The target is a ubiquitin-like domain-containing protein from a Candidatus Rokubacteria bacterium, and the sequence used here may be just one domain of it. Its binding site, approached here by a nanobody (VHH), is made mostly of loops.

Target sequence: METKHHVINIVVEVDGRNRHVRFETSPITGREIRERAGAPLTDDLTQLVHGKPSGGNIGLDDLVAIKDGDHFIALPTGTVS

Starting nanobody: QVQLVESGGGLVQAGGSLRLSCAASGRTFDILAVGWFRQAPGKEREFVAAINWDGGSTYYADSVKGRFTISRDNAKNTVYLQMNSLKPEDTAVYYCAAVDSGRSGIITGGNFDYWGQGTQVTVSS

Here is the predicted structure of the unmutated complex.
Amino acid sequence: METKHHVINIVVEVDGRNRHVRFETSPITGREIRERAGAPLTDDLTQLVHGKPSGGNIGLDDLVAIKDGDHFIALPTGTVS
Amino acid sequence: QVQLVESGGGLVQAGGSLRLSCAASGRTFDILAVGWFRQAPGKEREFVAAINWDGGSTYYADSVKGRFTISRDNAKNTVYLQMNSLKPEDTAVYYCAAVDSGRSGIITGGNFDYWGQGTQVTVSS
């Protein structure tokens, strides 16, 4: 049994720039991902797998399983109105 | 590689309590989290609660918050769902599910790697 959690380093693309963020646990909420990455809570959040969107929008209260090296992108929702 | 067996379902009067168990076997070392989902007839399966295997952090759907408690006994590889103050709308088949440590992505929508057979919970008025 492990007595210590590994640090999980993920990448969140915010405003065209990759932000490296760290967590000590998984799963985590979509809210936590946005907050740690400095993305607005109103942004859409999507996981990128092999550079392509996968799994649809991650809501604020969705639980997200993460592992080291996972990549996400945050994009404004309804920014053109 | 992981088998999940639910137990503890049954018929109970409104206001009553039940405790569901989810016994895990196989390669349980790789489990990241265990969750409970439920499905009432004619409805989509919905998230109820989840617990992280290592850290014990717990998560609940709003509809059950304050009434249900998820817990684990890692020595027995078992997760429990204590359901108190049961209501007729809690009637459903309850499923235990586990997500592998290799999983990435949204899991509250039911994207879990392993599922139990389900156990019926019926709450009469």

Numbering runs sequentially along each chain and follows no antibody scheme. All structures and outcomes here are computed, so designs are ranked by prediction rather than by measured affinity.

In the starting model, Leu32 and Ala33 of the binder's CDR1 and Asn52 and Tyr59 of its CDR2 gather around target Pro27. CDR3 lies along a second stretch of the target, where binder Gly105 and Ile107 form backbone-to-backbone hydrogen bonds with target Ala65 and Leu63, respectively. On either side, binder Ser104 hydrogen-bonds to target Lys67 and Asp70, and binder Thr108 to target Asp62. Each design edits the binder, building on the best design so far.

## Design 1: A33F/T108M

With A33F/T108M, predicted affinity decreases relative to the starting nanobody. Binder Ala33 originally rests against target Pro27, while binder Thr108 hydrogen-bonds to target Asp62 and the Leu63 backbone. The variant cannot be placed reliably, so its contacts are unknown. Phenylalanine may crowd the proline, and methionine lacks threonine's hydroxyl, but either edit could be responsible.

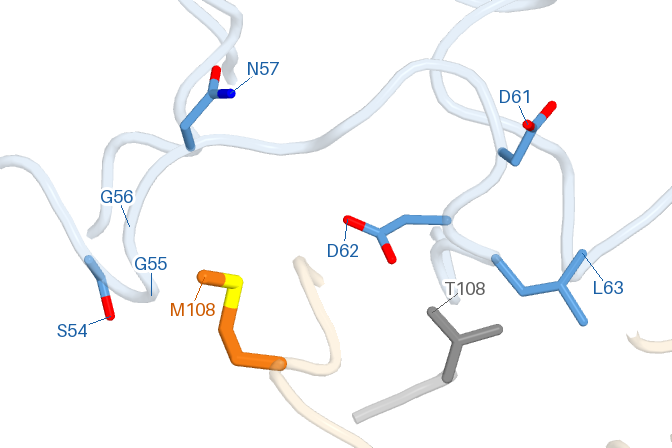
T108M near target Asp62 and Leu63, with the old side chain in gray, the new one in orange and target residues in blue. The close-ups each come from a single predicted structure, whose polar contacts are dashed; the text goes by what most predictions agree on, which may be fewer bonds.

## Design 2: G105L

G105L scores below the starting nanobody. Binder Gly105 pairs its backbone with that of target Ala65, and the leucine variant has no dependable pose. Such a close approach of main chains probably leaves little room for a side chain.

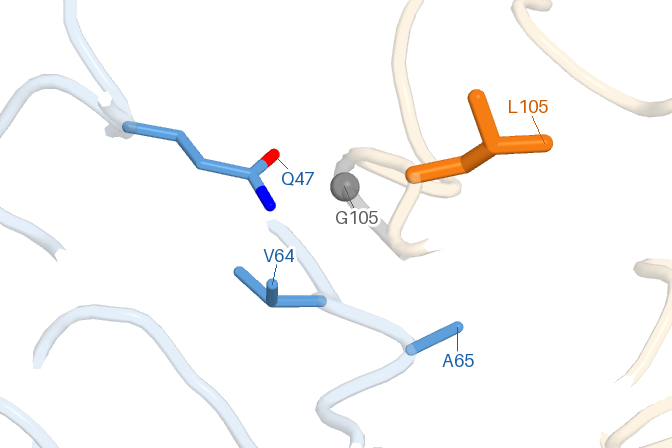
G105L beside target Gln47, Val64 and Ala65.

## Design 3: I106F

The edit I106F decreases predicted affinity. Binder Ile106 lies against target Ile58 and Asp62, whereas the placement of the phenylalanine variant is uncertain. Both side chains are hydrophobic, which suggests a problem of shape: a broad, rigid ring may not fit here.

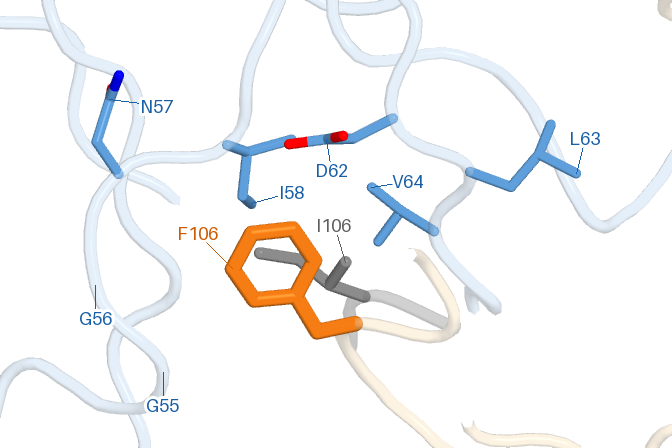
I106F with target Asn57, Ile58 and Asp62.

## Design 4: Y59N/S104L

Y59N/S104L scores below the starting nanobody, which remains the best design so far. Binder Tyr59 hydrogen-bonds to the target's Pro27 backbone and contacts its Thr29 and Leu63, while binder Ser104 bonds to target Lys67 and Asp70. No trustworthy pose emerges for the variant. Asparagine lacks tyrosine's reach and leucine's side chain cannot hydrogen-bond, so either or both could account for the loss.

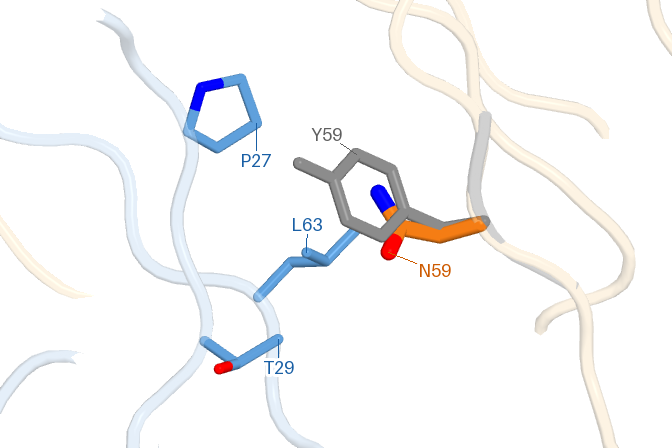
Y59N beside target Pro27, Thr29 and Leu63.

## Design 5: G102S

G102S leaves predicted affinity about the same and is not kept. This CDR3 position only grazes target Lys67, as either glycine or serine. Binder Leu32 loses its contact with target Ala65, at no apparent cost.

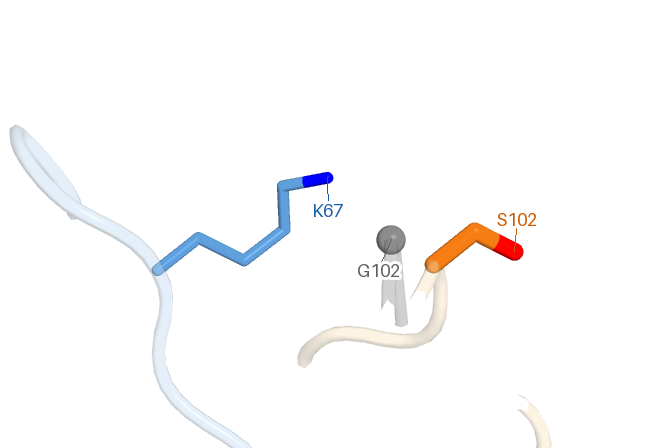
G102S near target Lys67.

## Design 6: N52S

With N52S, predicted affinity increases, and the edit is carried forward. Binder Asn52 hydrogen-bonds to the target's Thr25 and Ser26 backbone and leans on its Pro27. Serine only brushes these residues, and binder Leu32 also loses its contact with target Pro27. The contacts do not explain the gain. One possibility is that the smaller side chain lets the rest of the interface settle more comfortably.

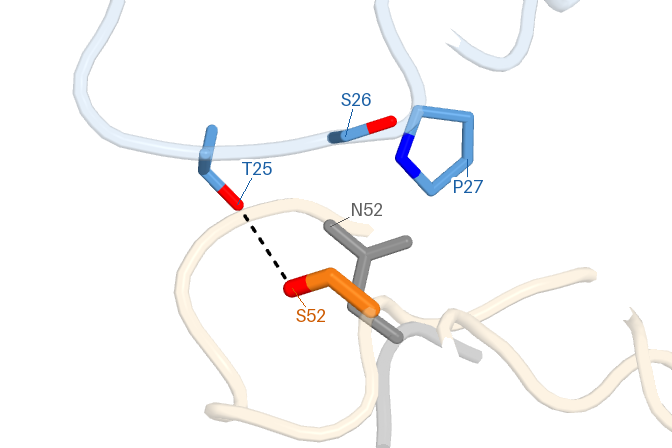
N52S facing target Thr25, Ser26 and Pro27.

## Design 7: R103P

R103P scores far below the best design so far. Binder Arg103 rests against target Ala65, just ahead of the hydrogen-bonded stretch of CDR3, and the proline variant cannot be positioned with confidence. Proline restricts backbone angles and removes the amide hydrogen, so it may distort that stretch.

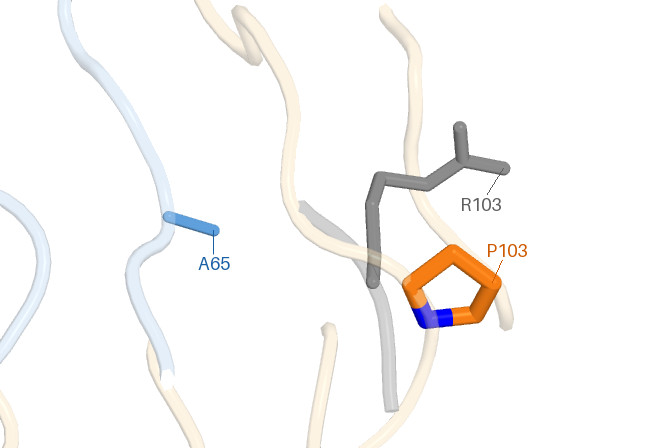
R103P next to target Ala65.

## Design 8: R103T

R103T increases predicted affinity and joins N52S in the best design so far. Where arginine packs against target Ala65, threonine makes only glancing contact with target Ala65 and Ile66. The long, charged side chain thus seems dispensable, which supports a backbone explanation for the proline result. Threonine, being beta-branched, may favor an extended chain here.

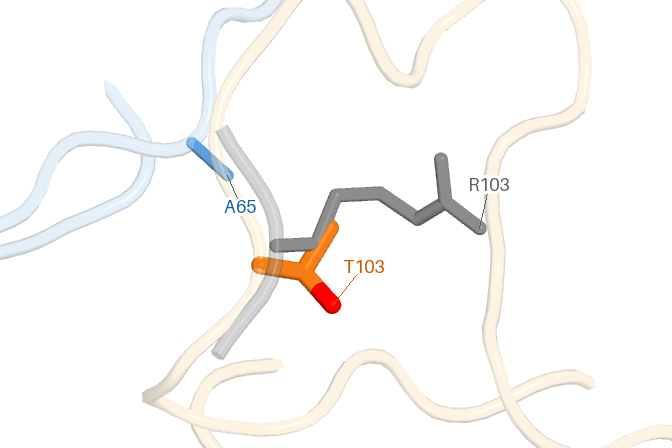
R103T next to target Ala65.

## Design 9: I106V

I106V scores above the best design so far and is kept. Valine is one carbon smaller than isoleucine and touches the same target residues, Ile58 and Asp62, so contacts alone do not account for the gain. Together with I106F, the result suggests limited room for wide hydrophobic groups.

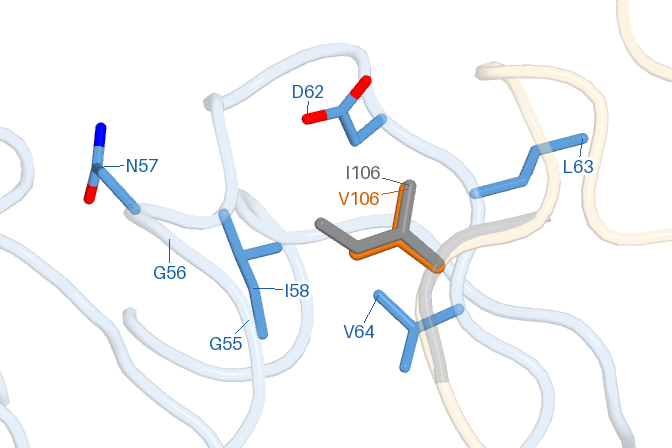
I106V with target Asn57, Ile58 and Asp62.

## Design 10: A50M

Predicted affinity decreases with A50M, and the edit is dropped. Ala50 in CDR2 hardly reaches target Leu63, whereas methionine presses against target Pro27 and Leu63. Elsewhere, binder Ile31 and Trp53 gain contact with target His6, and Trp53 also with target Ile8. However, binder Leu32 loses target Ser26 and Ala65, and binder Tyr59 stops packing against target Pro27. The added bulk seems to shift the nanobody into a less favorable position.

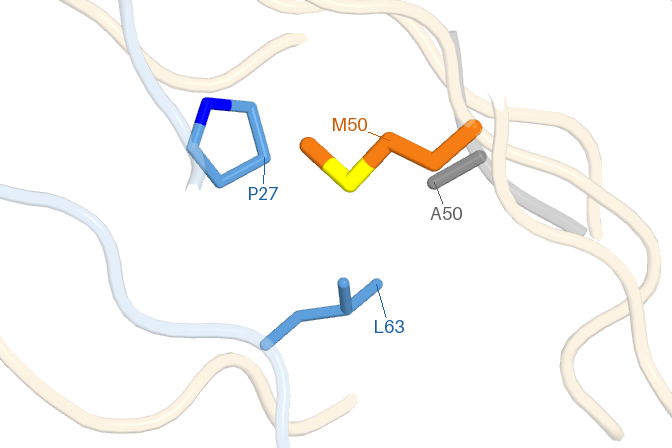
A50M beside target Pro27 and Leu63.

## Design 11: G105P/I107R

G105P/I107R decreases predicted affinity sharply. Binder Gly105 and Ile107 supply the backbone pairing with the target, and Ile107 also nestles against target Pro27 and Leu63. The variant yields no reliable pose. Proline could disrupt the pairing, and arginine would bring a charge onto a nonpolar patch, but their effects cannot be separated.

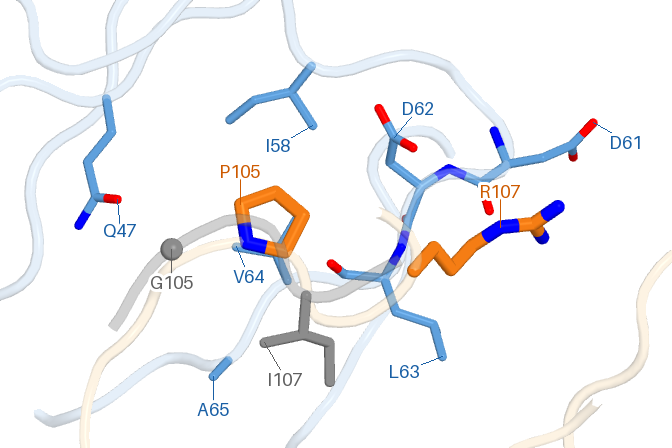
G105P/I107R along target Leu63, Val64 and Ala65.

## Design 12: G102S

G102S, now added to N52S/R103T/I106V, scores about level with the best design so far and is not kept. Either residue merely skims target Lys67, and this time binder Tyr59 loses its packing against target Pro27. Similar outcomes in two backgrounds suggest that binder position 102 is peripheral.

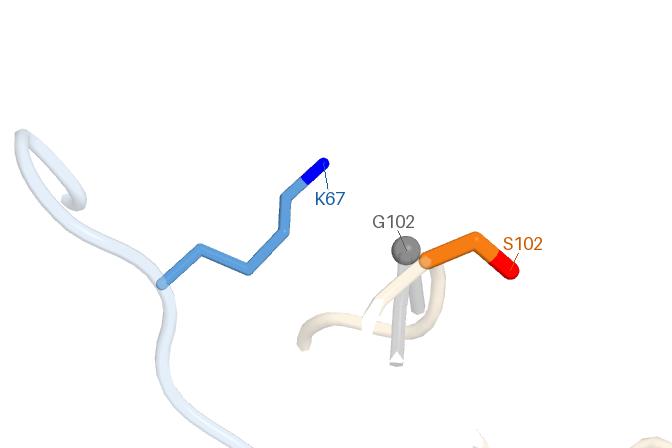
G102S with target Lys67.

## Design 13: Y59E

Y59E brings a large decrease in predicted affinity. Binder Tyr59 spans target Pro27, Thr29 and Leu63 and hydrogen-bonds to the proline's backbone, while the glutamate variant has no well-defined placement. A proline backbone can only accept hydrogen bonds, so it needs a donor such as tyrosine's hydroxyl. Charged glutamate offers neither a donor nor an aromatic face, which plausibly explains the drop.

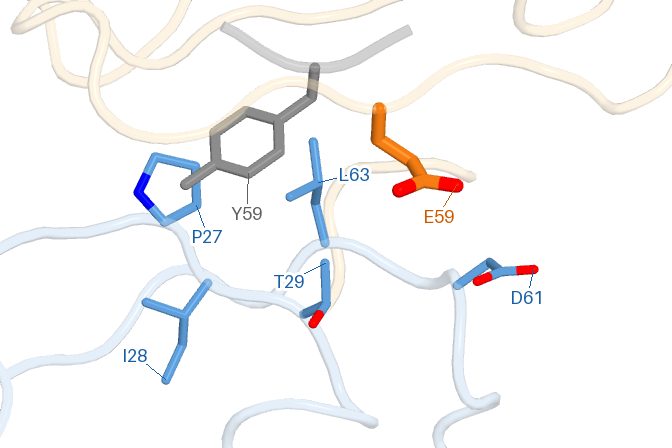
Y59E among target Pro27, Thr29, Asp61 and Leu63.

## Design 14: F29S/V106K

F29S/V106K scores above the best design so far, and both edits are carried forward. Binder position 29, in CDR1, has no persistent target contact before or after. Binder Lys106 keeps valine's packing against target Ile58 and Asp62, and adds a salt bridge to that aspartate and a hydrogen bond to the target's Asn57 backbone.

Lysine is long but slender and flexible, so it may pass where phenylalanine cannot and deliver its charge to polar partners. That makes V106K the likelier contributor, although neither edit is tested alone.

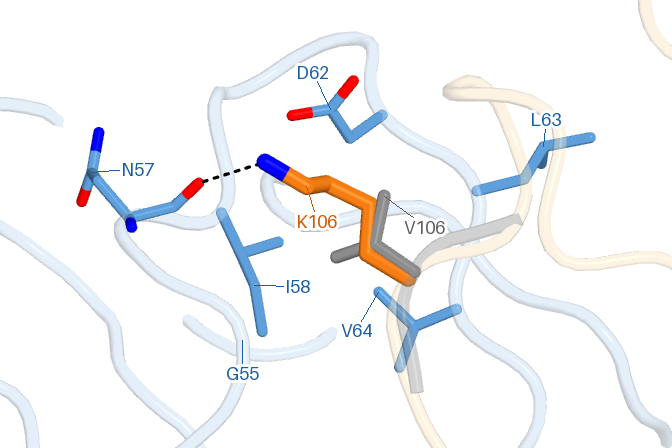
V106K with target Asn57, Ile58 and Asp62.

## Design 15: S101T/S104N

With S101T/S104N, predicted affinity decreases. In CDR3, Ser101 has no stable target contact, and threonine just reaches target Lys67. Binder Asn104 keeps the hydrogen bond to target Asp70 and gains one to the target's Ala65 backbone, but it only packs against target Lys67, to which serine bonds. That exchange may be unfavorable, though S101T could also contribute.

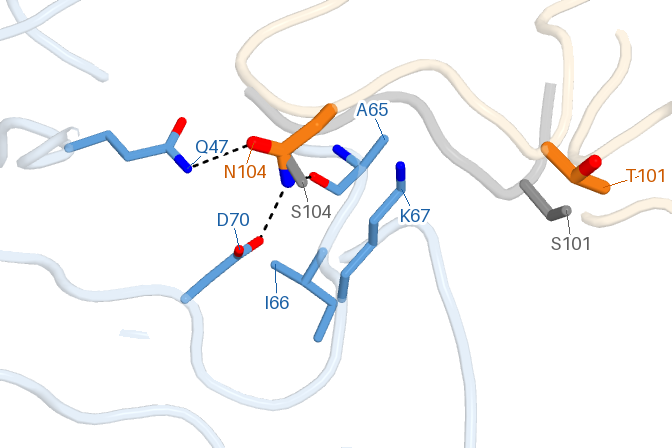
S101T/S104N near target Ala65, Lys67 and Asp70.

## Design 16: D54R/S104N

D54R/S104N scores below the best design so far. Position 54 in CDR2 makes no lasting target contact with either charge, and binder Asn104 again gives up serine's bond to target Lys67 while gaining one to the target's Ala65 backbone. The repeated pattern points toward S104N, without isolating it.

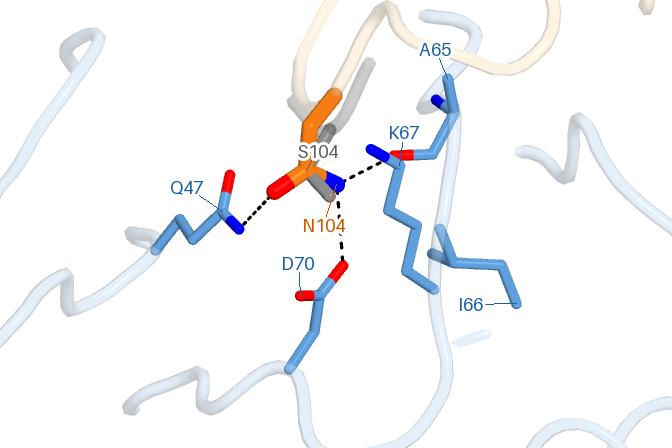
S104N among target Ala65, Lys67 and Asp70.

## Design 17: A33V/G55A

The pair A33V/G55A decreases predicted affinity and is not kept. Binder Val33, like alanine, sits against target Pro27, and Ala55 in CDR2 makes a new contact with target Thr25. Binder Leu32 and Ile107 gain packing against target Pro27 and Ala65, respectively.

Against this, Phe47 in the binder's framework loses target Leu63, and hydrogen bonds disappear between binder Tyr59 and target Pro27 and between binder Ser104 and target Lys67. Extra bulk from either edit may nudge these polar groups out of alignment.

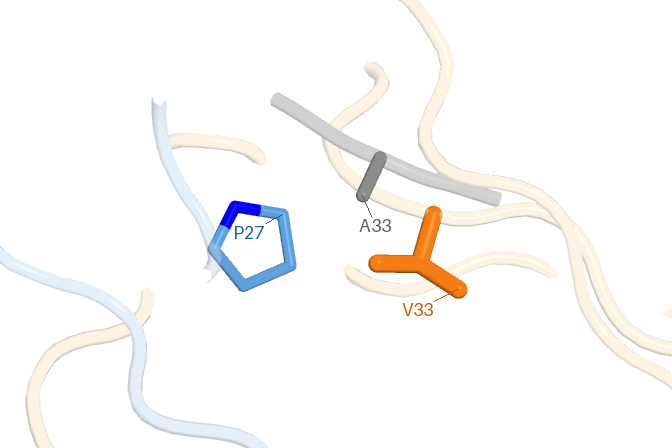
A33V beside target Pro27.

## What the predictions favor

The best design overall is design 14, which carries F29S/N52S/R103T/I106K relative to the starting nanobody. It scores far above the start, and its interface is predicted with moderate confidence.

Final sequence: QVQLVESGGGLVQAGGSLRLSCAASGRTSDILAVGWFRQAPGKEREFVAAISWDGGSTYYADSVKGRFTISRDNAKNTVYLQMNSLKPEDTAVYYCAAVDSGTSGKITGGNFDYWGQGTQVTVSS

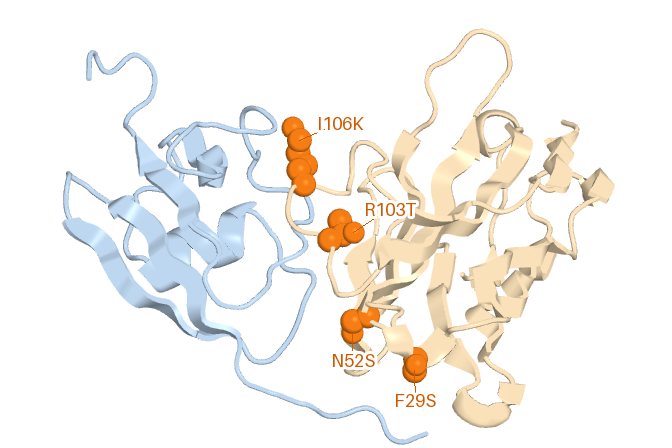
The final complex, with the target in pale blue, the binder in pale orange and the side chains that differ from the start as orange spheres.

The predictions favor a CDR3 that pairs its backbone with target Leu63 and Ala65, using glycine at binder position 105 and a hydrophobic isoleucine at 107. Small hydroxyl side chains flank this pairing, with binder Ser104 facing target Lys67 and Asp70, and binder Thr108 facing target Asp62. At binder position 106, valine is preferred to isoleucine. Lysine, which forms a salt bridge with target Asp62, scores higher still in combination with F29S.

Around target Pro27 and Leu63, the favored binder keeps the aromatic ring and hydroxyl donor of Tyr59, with nonpolar support from its Leu32, Ala33 and Phe47. Small residues suit binder positions 50 and 52, and threonine suits 103.

The predictions disfavor proline at binder position 103, glutamate at 59, phenylalanine at 106 and bulk at 50 or 105. Paired edits also suggest caution in enlarging binder Ala33 or replacing Ser104, Ile107 or Thr108. On this target, preserving the modelled backbone pairing and the hydrogen bonds around it appears to matter more than adding contacts.